The target is an acetyltransferase, N-acetylglutamate synthase, from Eubacteriales.

Target sequence: MKISVIRTTRTGLKILLRPVEETDKLLVKDFLNNLSVESLRYRFLSLLNNMLDDFLSKFFIFNFNLEIKILVLIERNKKEELVGIGQFHIDSDDSLAEVALVVSDNYQNKGIGRELLTYMMQLAINRGLKGFEGIVLTNNRSILHICATMGFGTFEKTLRSHGVYELKMYF

Starting binder sequence: MLPKLEFIIPPNSPEGRFLVELNAFYNLIQENGLTLSEEKEKEARKLLSDNGGDFEDFMEFVKESQ

Backbone model:
Amino acid sequence: MKISVIRTTRTGLKILLRPVEETDKLLVKDFLNNLSVESLRYRFLSLLNNMLDDFLSKFFIFNFNLEIKILVLIERNKKEELVGIGQFHIDSDDSLAEVALVVSDNYQNKGIGRELLTYMMQLAINRGLKGFEGIVLTNNRSILHICATMGFGTFEKTLRSHGVYELKMYF
Amino acid sequence: MLPKLEFIIPPNSPEGRFLVELNAFYNLIQENGLTLSEEKEKEARKLLSDNGGDFEDFMEFVKESQ
């Protein structure tokens, strides 16, 4: 026996619940086709955006006793434009200082990453730090090339997981 | 996903680690014809579940990014 029922949700929405029928095949197919791609994409992208926002918010927390943060700006049309950011932690004892670096997609391969990493290295040496450590994708050829050619006393890369290197850069 | 060039993440940033490791799986799946070995699938499932994600949602995102 097929029964349809009307229910009211907690928000006051009235809904009809009924068994599916053979004549509903196209209706169900169209519903699933229109539902899936945009909704699933949005949910996953929202997770990624939340995790990226959490990373960036922690990256920009200011504590001058624990971290040094360097901005890279250029001037275009009489306005300053931020094109890169670097950071390293100061509170390391005999361990390597954790480093972070990002250069704008529009300004990559213009020497900004090298100059930023070089400047941070000078600051870290002046503060008595022993080197940097960080994580990069194995296909990040620009960063790997910069680290390999920058003149560190020792540069080590260790496969941490598939597609991910851990880098150790001793001064 | 994440910028591949001129980007370094601190090793002790859990959020950054998740994003980099997830991007590495994304690249691996794309490079291997939308497949993962049984071992790598187990690793990716753990990575996502540990960080509040869903592996099936991730795989659908990867397939639709073709």

All structures and binding outcomes here are computed, with no measurement behind them.

Problem: With the starting binder as the reference, what does A24W in its first helix do?

Solution: The variant ranks about the same. Neither design is placed reliably on the target, so the larger ring has no contacts to judge. The reference stays.

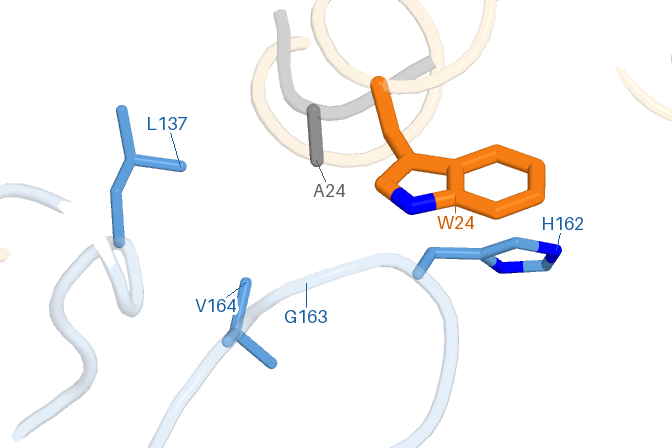
A24W near target Leu137 and His162, with the old side chain gray, the new one orange and target residues blue. Here and below, any dashes link polar atoms that lie close in one sampled model; a bond that most other predictions lack is treated as absent in the text.

Problem: What follows from L5F in the binder's opening loop, F7M in its strand and L19R in its first helix?

Solution: Predicted affinity is essentially unchanged. The binding mode remains uncertain, and none of the substitutions is kept.

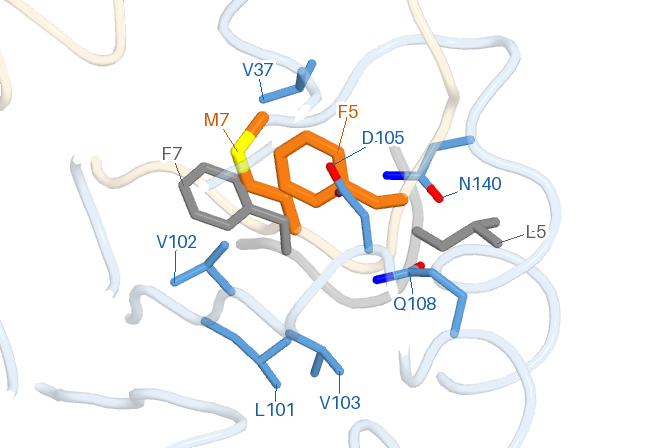
L5F and F7M near target Val37, Val102 and Gln108.

Problem: How do R17H and N23F in the first helix fare with N51D in the second?

Solution: This variant ranks worse and is dropped. With no dependable placement before or after, contacts cannot explain why.

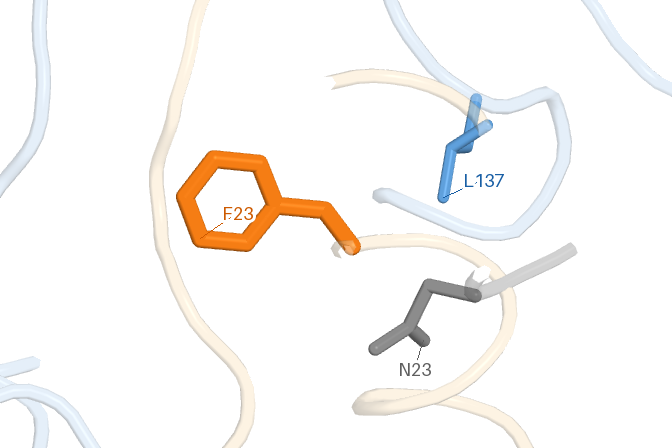
N23F near target Leu137.

Problem: What does L48P do in the second helix?

Solution: The binder is expected to be weaker, so Leu48 stays. Proline lacks the backbone NH that a helix uses and may disturb the fold, though neither design docks convincingly.

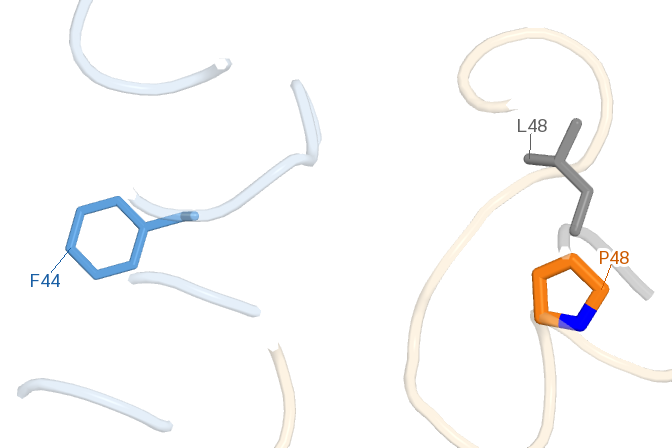
L48P near target Phe44.

Problem: What about P11R, in the loop after the strand, with R17G in the first helix?

Solution: Predicted affinity is lower, and both are discarded. Each may loosen the backbone, but the docking is too uncertain to establish a cause.

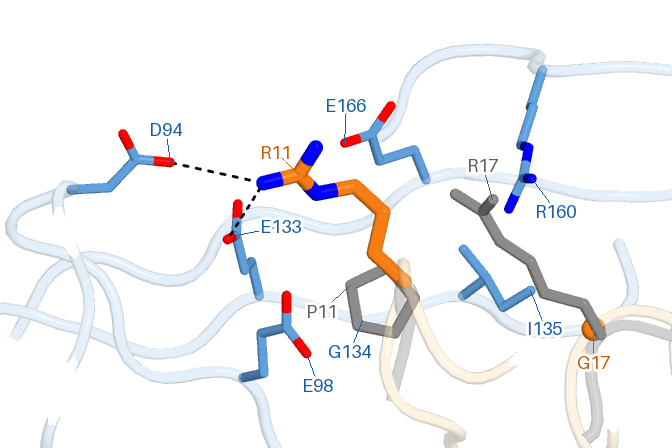
P11R and R17G near target Glu98, Glu133 and Arg160.

Problem: Does E60S in the third helix matter?

Solution: The ranking hardly moves. Removing this charge leaves the binder's placement unresolved, and the reference stands.

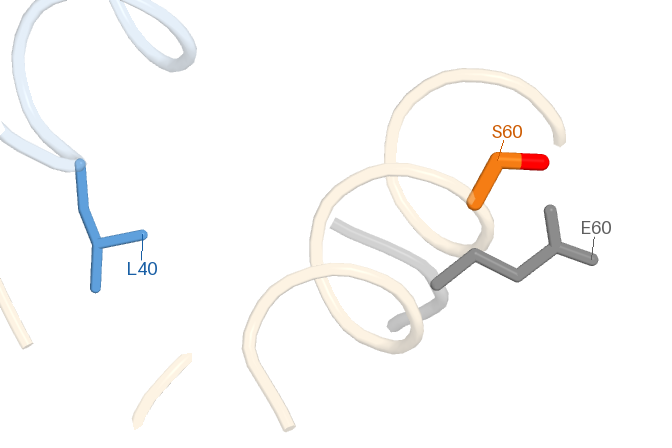
E60S near target Leu40.

Problem: How does P10D, just past the strand, fare with L48Q and F61W in the second and third helices?

Solution: The variant ranks worse and is set aside. Again, no trustworthy interface is available to explain the result.

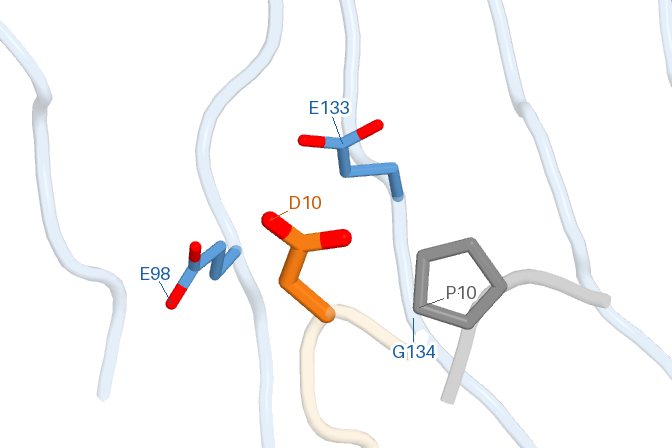
P10D near target Glu98 and Glu133, with the old binder laid onto the new pose.

Problem: What happens with K4I in the opening loop and N23M in the first helix?

Solution: The modelled interface improves greatly, and this variant becomes the reference. The binder now has a well-defined placement: its Ile4 rests against target loop residues Asn139 and Asn140, and its Met23 meets target Val37 and Leu137. Replacing polar asparagine with flexible, nonpolar methionine plausibly suits that greasy patch, but the credit cannot be divided between the substitutions.

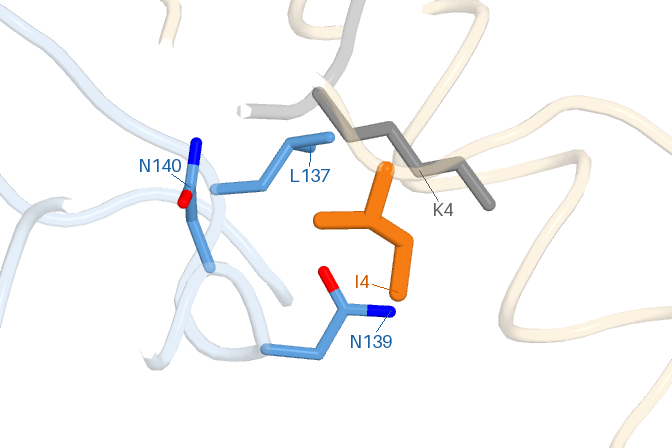
K4I near target Leu137, Asn139 and Asn140.

Problem: What do lysines on either side of the strand, E6K and P11K, do?

Solution: The variant is expected to be a weaker binder and is not kept. Binder Glu6 hydrogen-bonds to target Ser142 and to the backbone of Asn109 and Gly113. Lysine cannot accept hydrogen bonds and loses these, though the backbone link to target Val103 survives. Binder Lys11 gains salt bridges to target Glu133 and Glu166 but gives up proline's contacts with Glu98, Gly134 and Ile135. The new charge pairs apparently do not repay the losses.

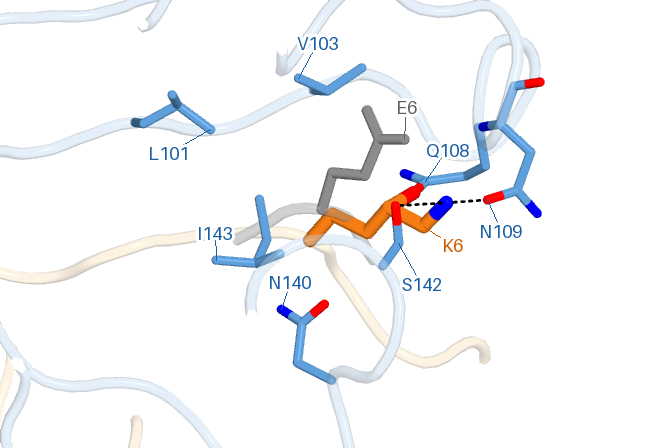
E6K near target Val103, Asn109 and Ser142.

Problem: How do P3N and E6D in the opening loop combine with E15F in the first helix?

Solution: The modelled interface deteriorates, and the reference holds. Binder Asp6 keeps the charge and the bond to target Ser142 but loses those to the Asn109 and Gly113 backbone, probably because it is shorter. Binder Asn3 lacks proline's contact with target Ser36. Binder Phe15, replacing a glutamate that only grazes target Lys58, reaches Met51. No single substitution can be blamed.

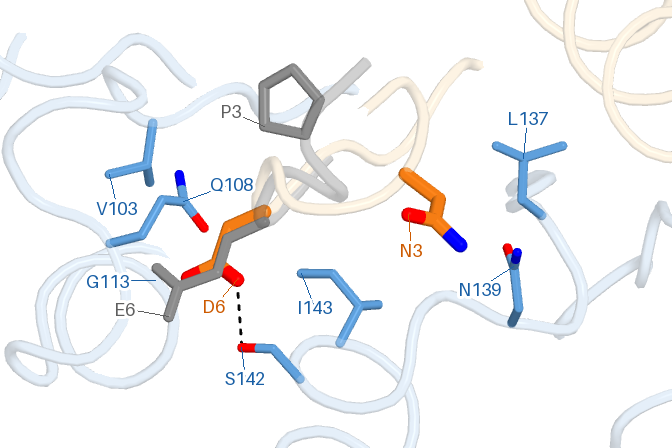
E6D and P3N near target Gln108, Gly113 and Asn139.

Problem: What does exchanging isomers, I9L, do in the strand?

Solution: Predicted affinity is lower, so Ile9 stays. Leucine retains the backbone hydrogen bond to target Ile135 and adds close contact with it, but the binder repositions. Its Pro11 leaves target Ile135, its Met23 leaves Val37, and its Asn12 loses a backbone bond to Glu98, despite some gains elsewhere. Isoleucine, branched next to the backbone, may hold the strand's shape better.

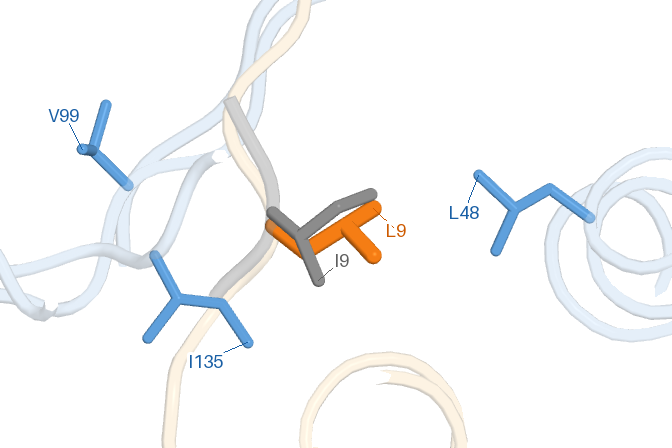
I9L near target Val99 and Ile135.

Problem: What comes of N12H, in the loop before the first helix, with L28E within that helix?

Solution: The pair ranks worse and is dropped. Binder His12 keeps the backbone bond to target Glu98 but loses asparagine's side-chain bond. Binder Glu28 abandons leucine's contact with target His162. The binder also moves, bringing its Glu15 near the similarly charged target Asp54. Any of these could contribute.

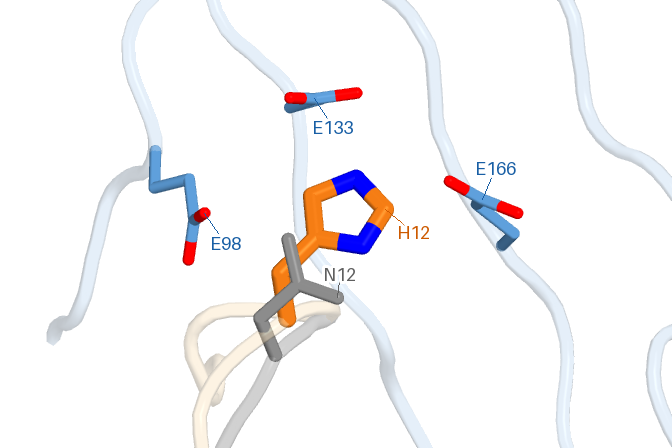
N12H near target Glu98 and Glu133.

Problem: How does P3D in the opening loop fare with L22M in the first helix?

Solution: The modelled interface deteriorates, and neither is retained. Binder position 3 switches from target Ser36 to Arg41 without forming a salt bridge. Binder Leu22 touches target Leu40 and Phe44, whereas methionine keeps only Phe44. As the binder resettles, it gains some nonpolar contacts, but its Val20 leaves target Leu137 and its Met23 leaves Val37, perhaps a poor trade.

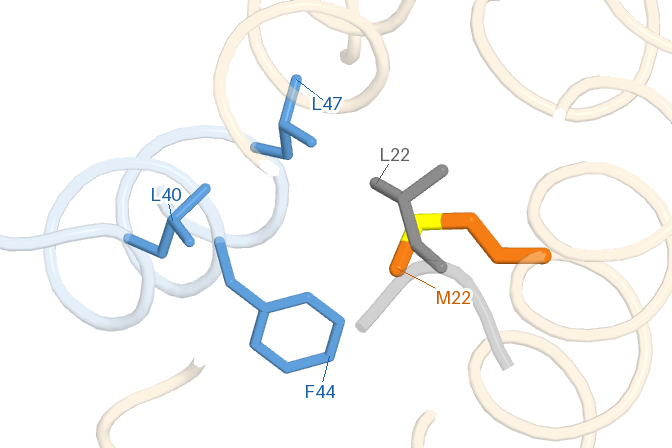
L22M near target Leu40 and Phe44.

Problem: What does an aromatic ring near the N-terminus, L2F, do?

Solution: The variant is expected to bind more weakly, so Leu2 remains. Leucine only brushes target Ser36 and Leu40, while phenylalanine sits against Leu40. That added contact does not explain the decline.

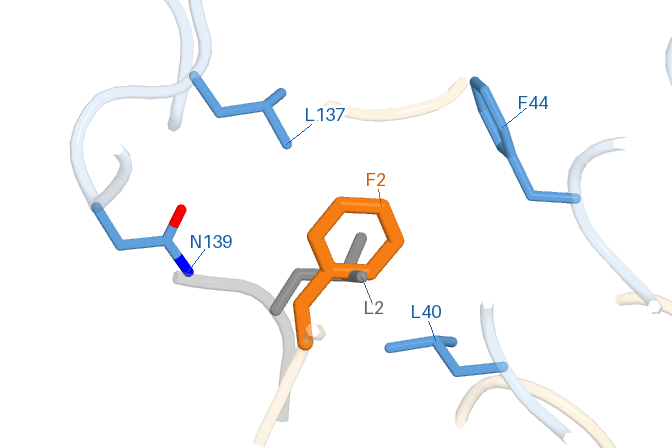
L2F near target Leu40 and Phe44, with the old binder laid onto the new pose.

Problem: What follows from L5E and N12H in the loops flanking the strand, with I8L inside it?

Solution: Predicted affinity is far lower, and the variant is discarded. It no longer docks reliably. In the reference, binder Leu5 lies against target Asp105 and Gln108, so glutamate could face repulsion. Binder Ile8 fits among target Val99, Leu101, Gly134, Val136 and Ile143, where shape probably matters, and binder Asn12 bonds to target Glu98. The individual costs cannot be separated.

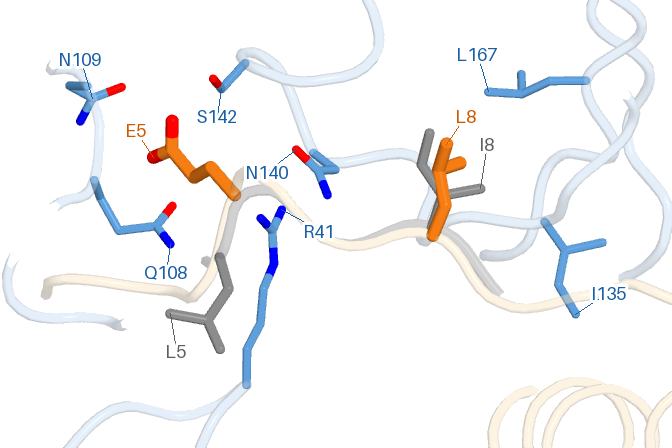
I8L and L5E near target Gln108, Ile135 and Asn140.

Problem: What does F7M do alone in the strand?

Solution: The variant ranks better and becomes the reference. Both side chains touch target Val102, so the contacts offer no explanation, though flexible methionine may fit more easily. The earlier variant containing F7M shows no gain, but it carries other substitutions and lacks a settled interface.

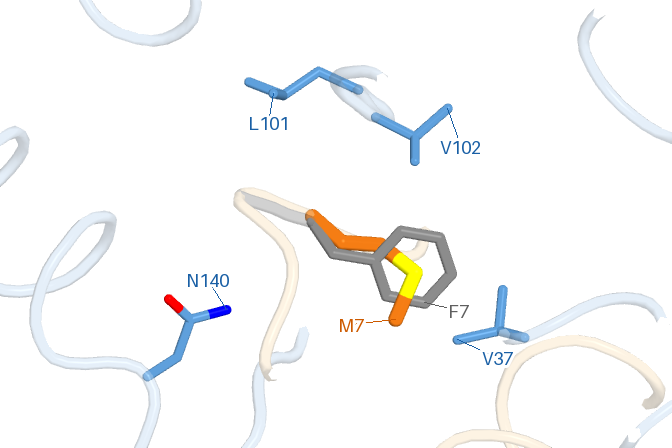
F7M near target Val37 and Val102.

Problem: How do S13D, in the loop before the first helix, and V20I and F25R, within it, fare?

Solution: The modelled interface improves, and all three enter the reference. Binder Ile20 keeps valine's contacts with target Leu137 and Val164 and adds Ile135 and Val136, suggesting that its extra carbon fills nonpolar space. Position 13 has no lasting contact either way, and binder Arg25 only skims target His162, where phenylalanine has no persistent partner. Binder Phe18 also reaches target Phe44, and binder Glu21 bonds to target Ser161. V20I is a plausible contributor but is not tested alone.

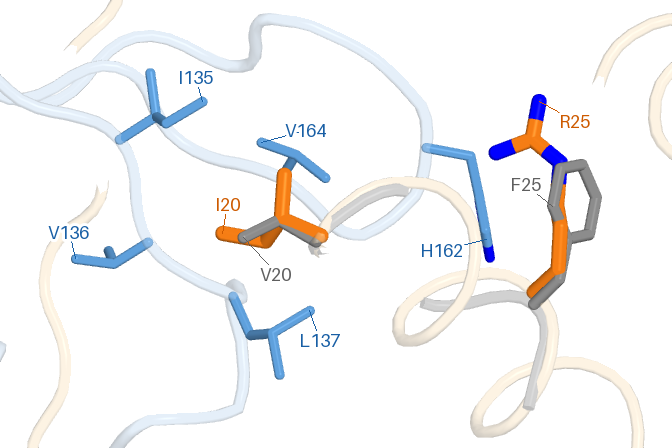
V20I and F25R near target Ile135, Leu137 and His162.

Problem: What does L5K do in the opening loop?

Solution: The variant is expected to be a much weaker binder and is rejected. Lysine keeps the backbone bond to target Asn140 but loses leucine's contacts with Val37, Asp105 and Gln108, forming no salt bridge with Asp105. Binder Leu2 and Ile4 lose their contacts too, despite gains by the third helix. Since L5E also belongs to a much poorer variant, this position seems to favor a nonpolar side chain over either charge.

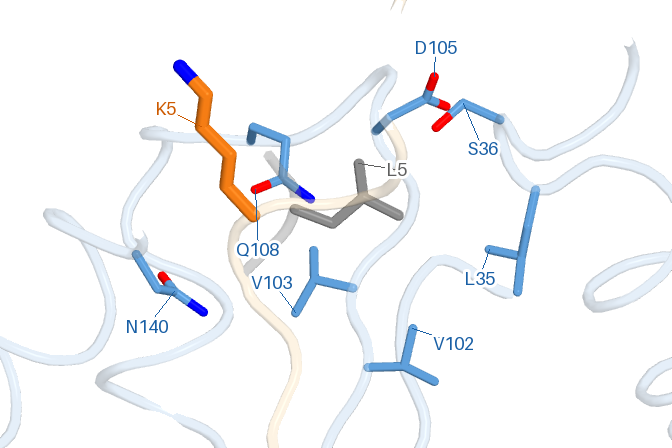
L5K near target Asp105, Gln108 and Asn140.

The best design overall carries K4I, F7M, S13D, V20I, N23M and F25R. It ranks far better than the start, and its interface is predicted with confidence.

Final binder sequence: MLPILEMIIPPNDPEGRFLIELMARYNLIQENGLTLSEEKEKEARKLLSDNGGDFEDFMEFVKESQ

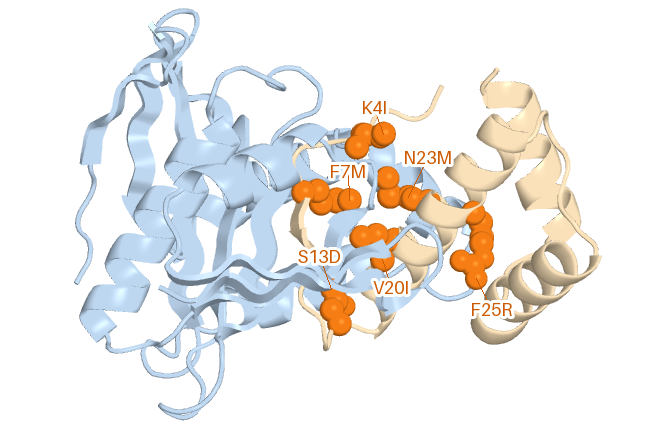
The whole final complex, with the target pale blue, the binder pale orange and side chains that differ from the start as orange spheres.

The predictions favor an extended binder segment whose backbone pairs with target Val103, Leu101 and Ile135 through positions 6, 8 and 9. Along it, they favor nonpolar Ile4, Leu5, Met7, Ile8 and Ile9, with a glutamate at 6 long enough to reach the target backbone at Asn109 and Gly113. Binder Pro11 and Asn12 meet target Glu98 through close contact and hydrogen bonding, respectively.

The binder's first helix supplies a nonpolar face: Ile20 and Met23 cover target Leu137 and nearby residues, while Phe18, Leu19 and Leu22 cover the helical patch around target Val37, Leu40 and Phe44. Binder Leu48, Phe58 and Phe61 also surround target Phe44, and binder Asp57 and Glu64 pair with target Arg43, though most of these roles are not tested individually.

The predictions argue against charge at position 5, leucine at 9, phenylalanine at 2 and proline at 48. Less certainly, since these changes come in groups, they discourage shortening Glu6, reversing its charge or replacing Asn12 with histidine.